Engineer: The target is 50S ribosomal protein L6 from Bacteria candidate phyla.

Target sequence: MSKNRFRPVSIPKQVKISVEDSIIKVGGPLGNLERKIGSKVQVVVEQDQIAVKALENTKTAAAQQGTMRSLILNMIDGVVKGFEKTLIIEGTGYRAQMSGAGLQLFLGYSKPKTVAIPKDIKCELKVVKSAEKGDLTYITLKGVDKQKVGDVAALVKKTRKPDPYKHKGVRYADEVLRKKIGKRAVVQA

Starting minibinder: GPEERERRAARGRAALREYFERLLAEGLRDLTPTEAFDLYARDRPELVEDIYVVWGFADVWREYFQ

Analyst: Every structure and binding outcome here is a computed prediction, not an assay result.

Engineer: The first candidate is F37M. Binder F37, in helix 2, rests against target Q14 and P29. Does the edit weaken or strengthen predicted binding?

Analyst: It weakens it, so the starting design remains the parent. The candidate cannot be placed reliably on the target. Flexible methionine may cover the proline less well than a flat aromatic ring does.

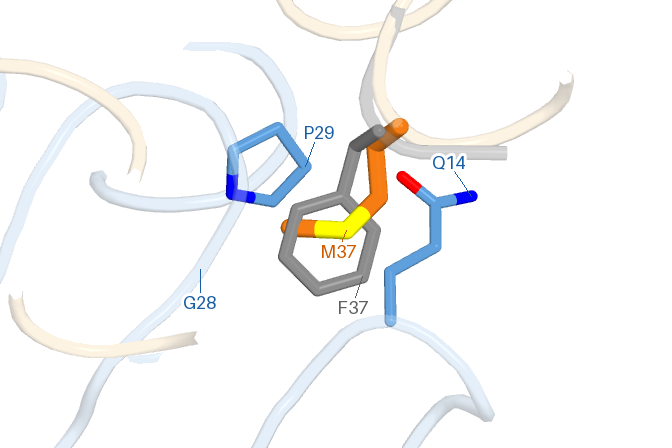
F37M is shown with the old side chain in gray, the new one in orange, and target Q14, G28 and P29 in blue. These views use one predicted model apiece and draw its polar contacts as dashes; a bond that most other predictions lack is treated as absent in the text.

Engineer: Binder V54, in helix 4, lies against target G27. Is V54P an improvement or a regression?

Analyst: A large predicted regression, and the parent stays. No dependable binding arrangement emerges. Proline lacks the backbone NH needed for helical hydrogen bonding, so it probably distorts this target-facing helix.

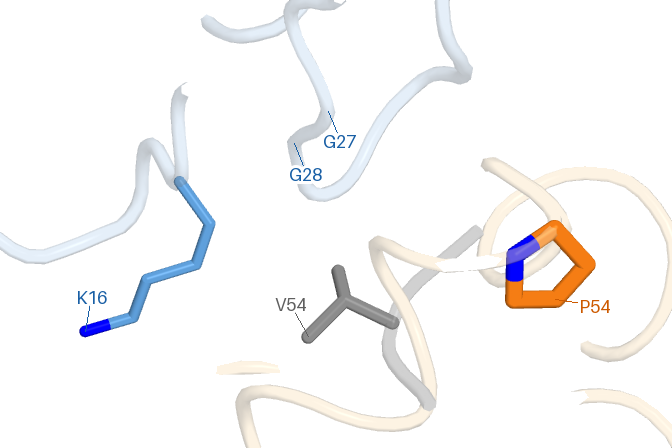
V54P is overlaid on the parent's pose, with target K16, G27 and G28.

Engineer: Binder R5, in helix 1, forms a salt bridge with target E20 but sits near the like charge of target K25. Which is expected to bind more strongly, R5V or the parent?

Analyst: They look equivalent, and the parent is kept. Valine makes no lasting target contact. Perhaps losing the attraction and the repulsion together evens out, or neither matters much.

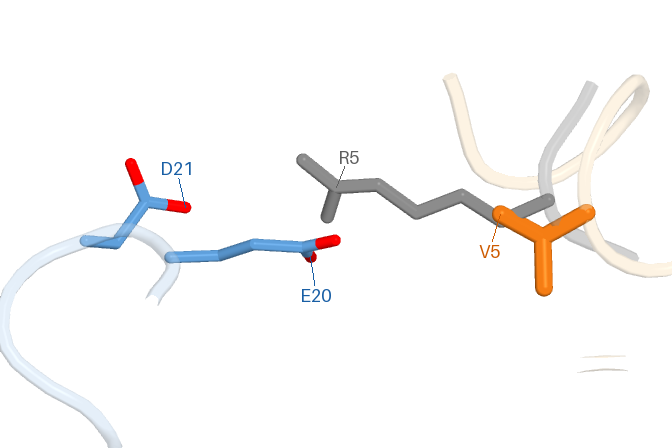
R5V is shown with target E20 and D21.

Engineer: Binder L28 sits in a loop, with no consistent target contact. Does L28R weaken or strengthen binding?

Analyst: It strengthens predicted binding, and this candidate becomes the parent. Arginine makes no consistent contact either, so the contacts don't explain the gain. A charged side chain might suit a solvent-facing loop better.

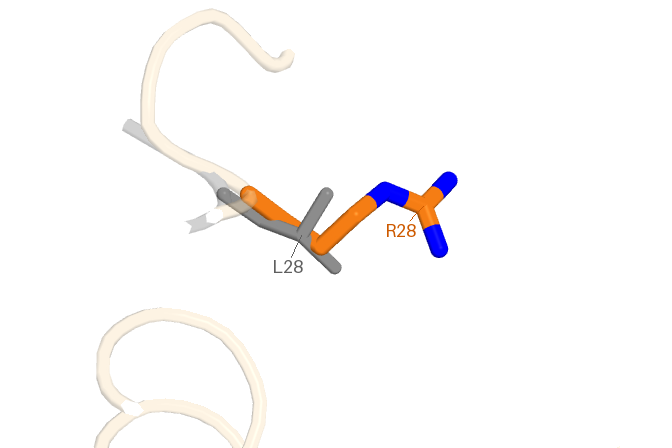
L28R is shown with no target residue close enough to draw.

Engineer: Binder A58, in helix 4, nestles against target L30. Is A58N a step forward or back?

Analyst: A long step back in predicted binding, so alanine stays. The candidate has no well-defined placement. Asparagine is larger and polar, and probably fits poorly against the nonpolar leucine.

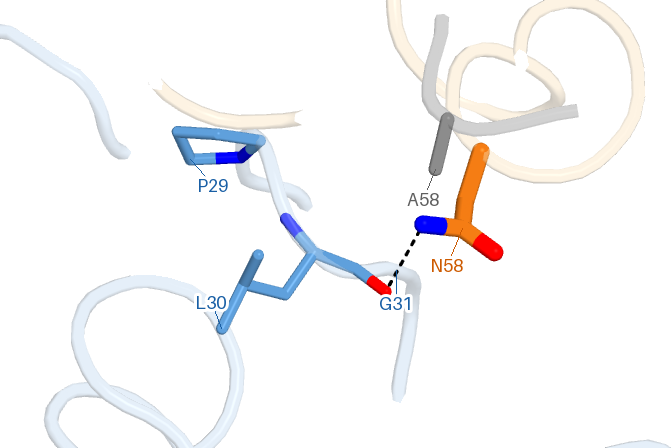
A58N is shown with target P29, L30 and G31.

Engineer: Binder Y40, in helix 2, has no sustained contact with the target. How does Y40L rank against the parent?

Analyst: The candidate is predicted to bind more strongly, so Y40L is carried forward. Leucine makes no sustained contact either, but helix 4 contacts shift. Binder V54 now lies against both target G27 and G28, and binder W55 gains target V26. Binder I51 leaves target K25 and V26, and binder Y52 loses its hydrogen bond to target E20. The benefit may be indirect, through repacking of the binder's helices.

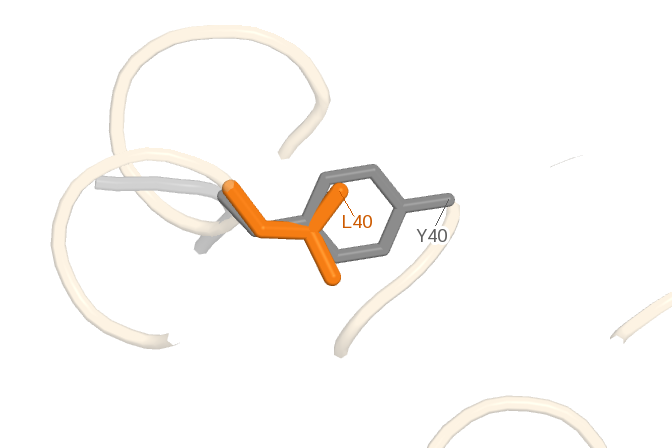
Y40L is shown with no target residue near enough to include.

Engineer: Binder W55, in helix 4, covers target K25, V26, N32 and L33, with a backbone hydrogen bond to N32. Does W55N weaken or strengthen binding?

Analyst: It sharply weakens predicted binding and is dropped. No convincing complex emerges. Small, polar asparagine presumably cannot replace tryptophan's broad packing surface.

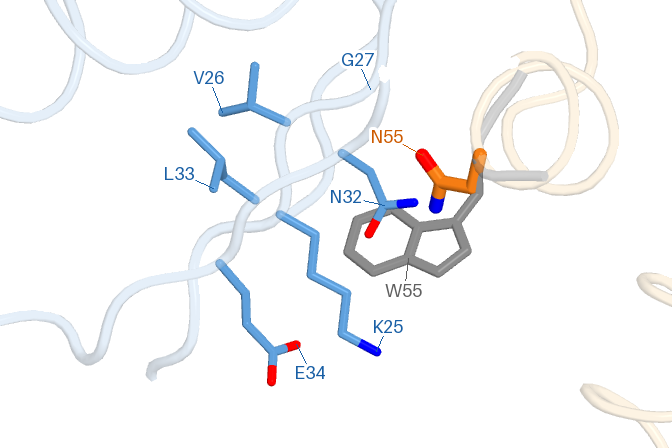
W55N is shown with target K25, V26, G27, N32, L33 and E34.

Engineer: Binder E49, in helix 3, makes a salt bridge with target K16. Is E49Q an improvement or a regression?

Analyst: Neither. Predicted binding is on par, and the parent keeps glutamate. Glutamine hydrogen-bonds to the same lysine, suggesting that a neutral polar partner serves about as well as a charged one.

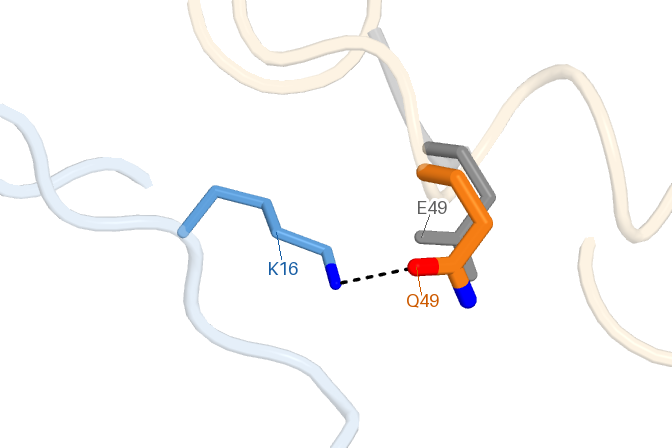
E49Q is shown with target K16.

Engineer: A58T replaces the binder's helix 4 alanine beside target L30. Which binds more strongly, candidate or parent?

Analyst: The parent, by a wide predicted margin, so it stays. The candidate's position on the target is uncertain. Threonine, like asparagine, adds bulk and polarity where there seems to be little room, and its branching is also less favorable in a helix.

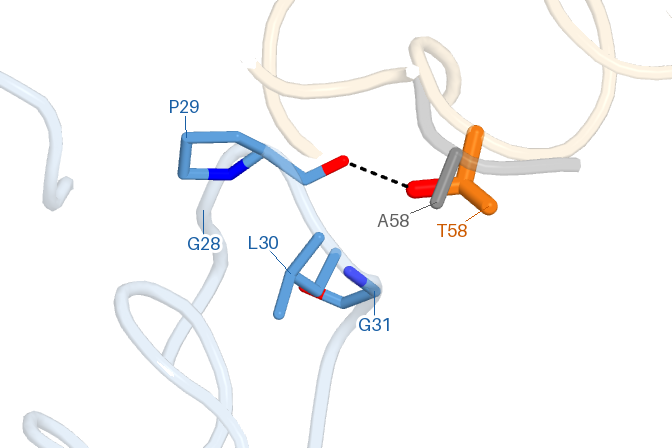
A58T is shown with target G28, P29, L30 and G31.

Engineer: F37A removes the binder's helix 2 ring that meets target Q14 and P29. Does binding weaken or strengthen?

Analyst: It is predicted to weaken greatly, so phenylalanine stays. There is no trustworthy bound arrangement to inspect. Alanine costs more than methionine does on the earlier parent, consistent with a need for substantial nonpolar surface here.

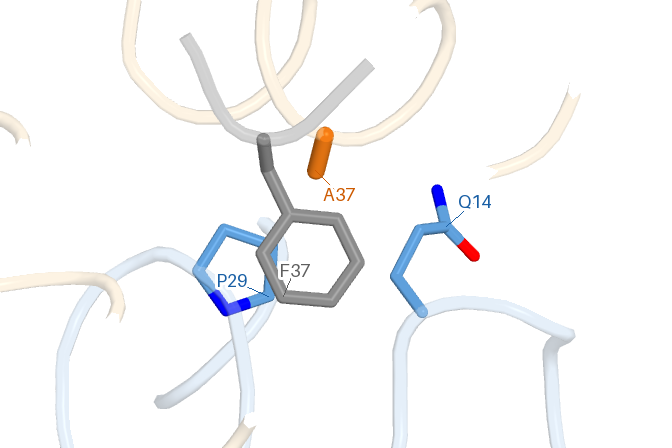
F37A is shown with target Q14 and P29.

Engineer: Binder P33, in helix 2, leans on target L30. Is P33A a gain or a loss?

Analyst: Neither, as computed binding is about level, and the parent is unchanged. Alanine only grazes target P29 and L30, so the proline's packing appears to contribute little.

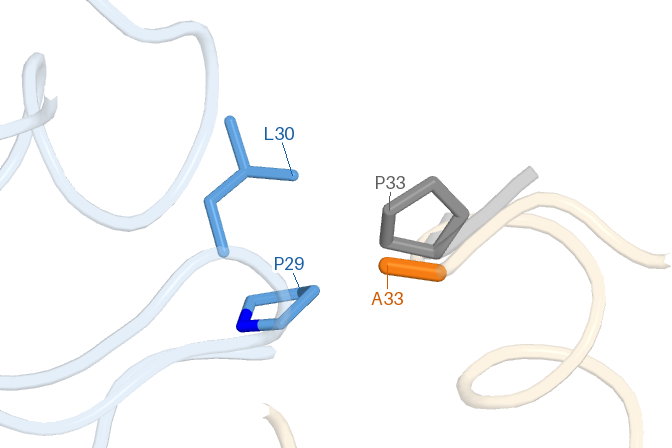
P33A is shown with target P29 and L30.

Engineer: In the parent, binder V54 of helix 4 touches target K16, G27 and G28. Where does V54I rank against it?

Analyst: Lower in predicted binding, so valine stays. Isoleucine touches the same residues, while binder W55 trades target V26 for target E34. Glycines let a side chain approach the target backbone closely, and the extra carbon may nudge the helix out of that fit.

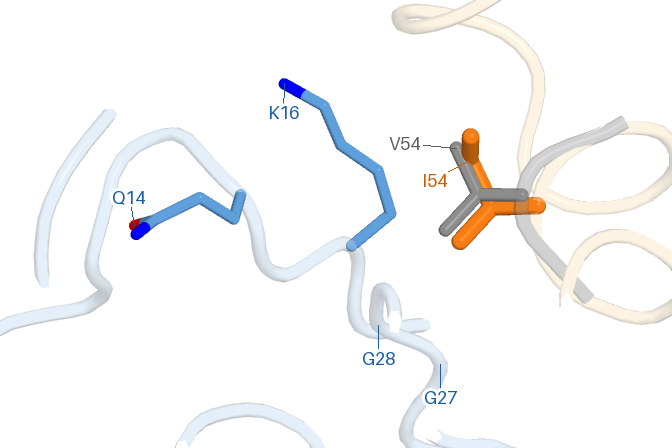
V54I is shown with target Q14, K16, G27 and G28.

Engineer: A58N comes up again, now on the parent carrying Y40L, where binder A58 still meets target L30. Does it weaken or strengthen binding here?

Analyst: It again weakens predicted binding severely and is discarded. The complex remains poorly defined. The apparent need for a small side chain holds in both backgrounds.

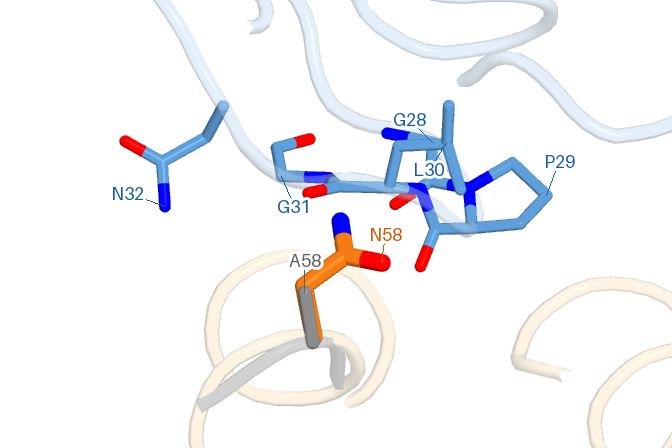
A58N is overlaid on the parent's pose, with target G28, P29, L30, G31 and N32.

Engineer: Binder R5, in helix 1, now rests on target E20 and forms salt bridges with both it and target D21. Is R5Y an improvement or a regression?

Analyst: A predicted regression, so arginine stays. Tyrosine just brushes target K25, and binder W55 loses target V26. Since valine is tolerated on the earlier parent, lost salt bridges may not be the whole reason. The bulky ring may fit poorly, or arginine may matter more in this background.

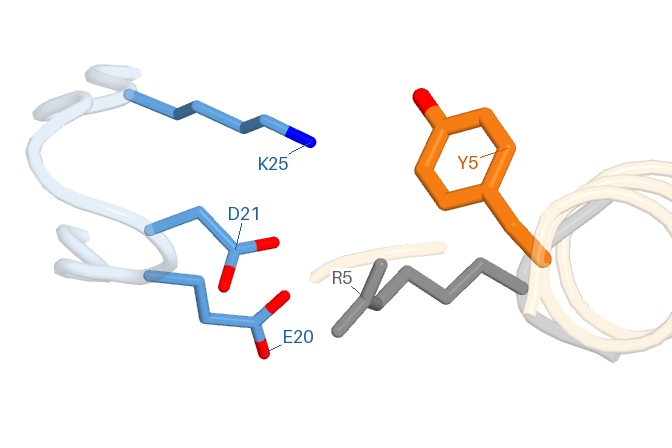
R5Y is shown with target E20, D21 and K25.

Engineer: Binder I51, in helix 4, lies along target strand residues K16, I17 and S18. Which binds more strongly, I51K or the parent?

Analyst: The candidate appears stronger in the predictions and becomes the parent. Lysine touches only target K16, presumably through its hydrocarbon stem, since their charges are alike. Binder W55 gains a hydrogen bond to the target K16 backbone and packing against target S18 and G27, while losing target V26. Binder V54 loses target G27. The edit may leave room for the tryptophan to settle against the strands.

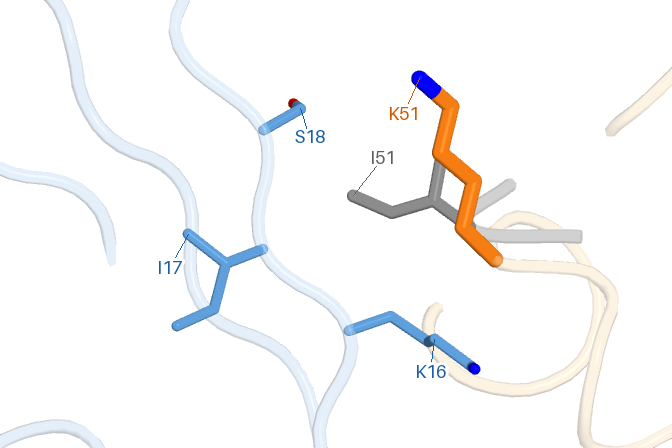
I51K is shown with target K16, I17 and S18.

Engineer: F37Y adds a hydroxyl to the binder's helix 2 ring that sits against target Q14 and P29. Does that weaken or strengthen binding?

Analyst: It weakens modelled binding, and the parent stands. Tyrosine meets the same residues, so the contacts don't explain the loss. Its hydroxyl may be partly buried without a hydrogen-bonding partner.

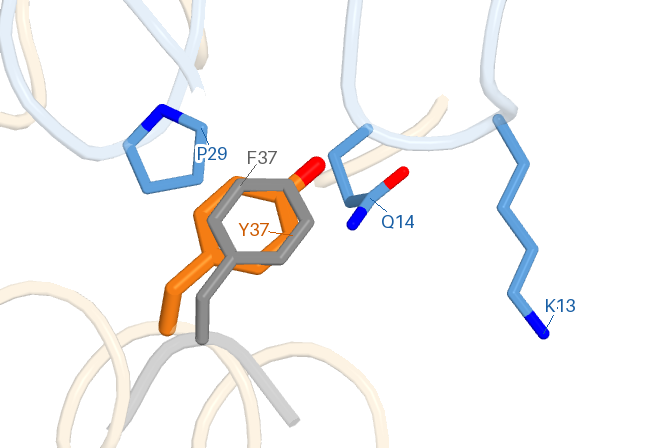
F37Y is shown with target K13, Q14 and P29.

Engineer: Which design is best overall?

Analyst: The one carrying L28R, Y40L and I51K. It is predicted to bind far better than the start, and its interface is modelled with confidence.

Final sequence: GPEERERRAARGRAALREYFERLLAEGRRDLTPTEAFDLLARDRPELVEDKYVVWGFADVWREYFQ

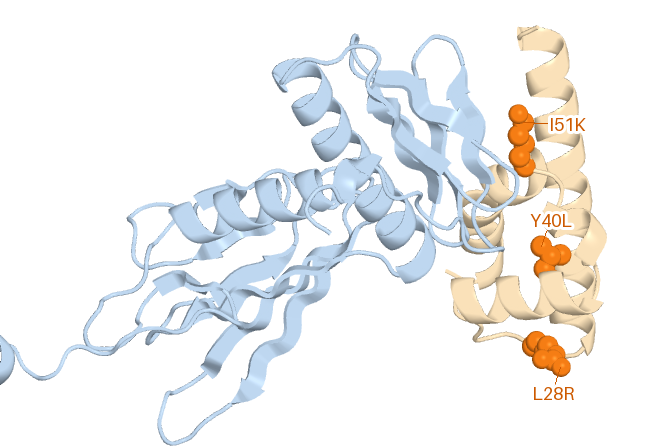
The final complex is shown with the target in pale blue, the binder in pale orange, and side chains that differ from the start as orange spheres.

Engineer: What does this target want from a binder?

Analyst: The predictions favor close packing of binder helix 4 against the target's strands and its P29–L30 loop, supported by helix 2. At binder position 55 they favor tryptophan, which spans target S18, K25, G27 and N32 and makes backbone hydrogen bonds with target K16 and N32. At binder 37, phenylalanine suits target Q14 and P29 better than methionine, alanine or tyrosine. Compact side chains suit the close approaches: binder V54 by target K16 and G28, and binder A58 by target L30. Binder F57 also meets target P29, though no edit tests it.

Around that core, the predictions prefer lysine to isoleucine at binder 51, along with binder R28 and L40, which seem to help indirectly. Binder 33 tolerates alanine, 49 tolerates glutamine, and 5 tolerates valine but fares worse with tyrosine. In helix 4, the predictions argue against proline or extra bulk at 54, a small polar replacement at 55, and larger polar side chains at 58.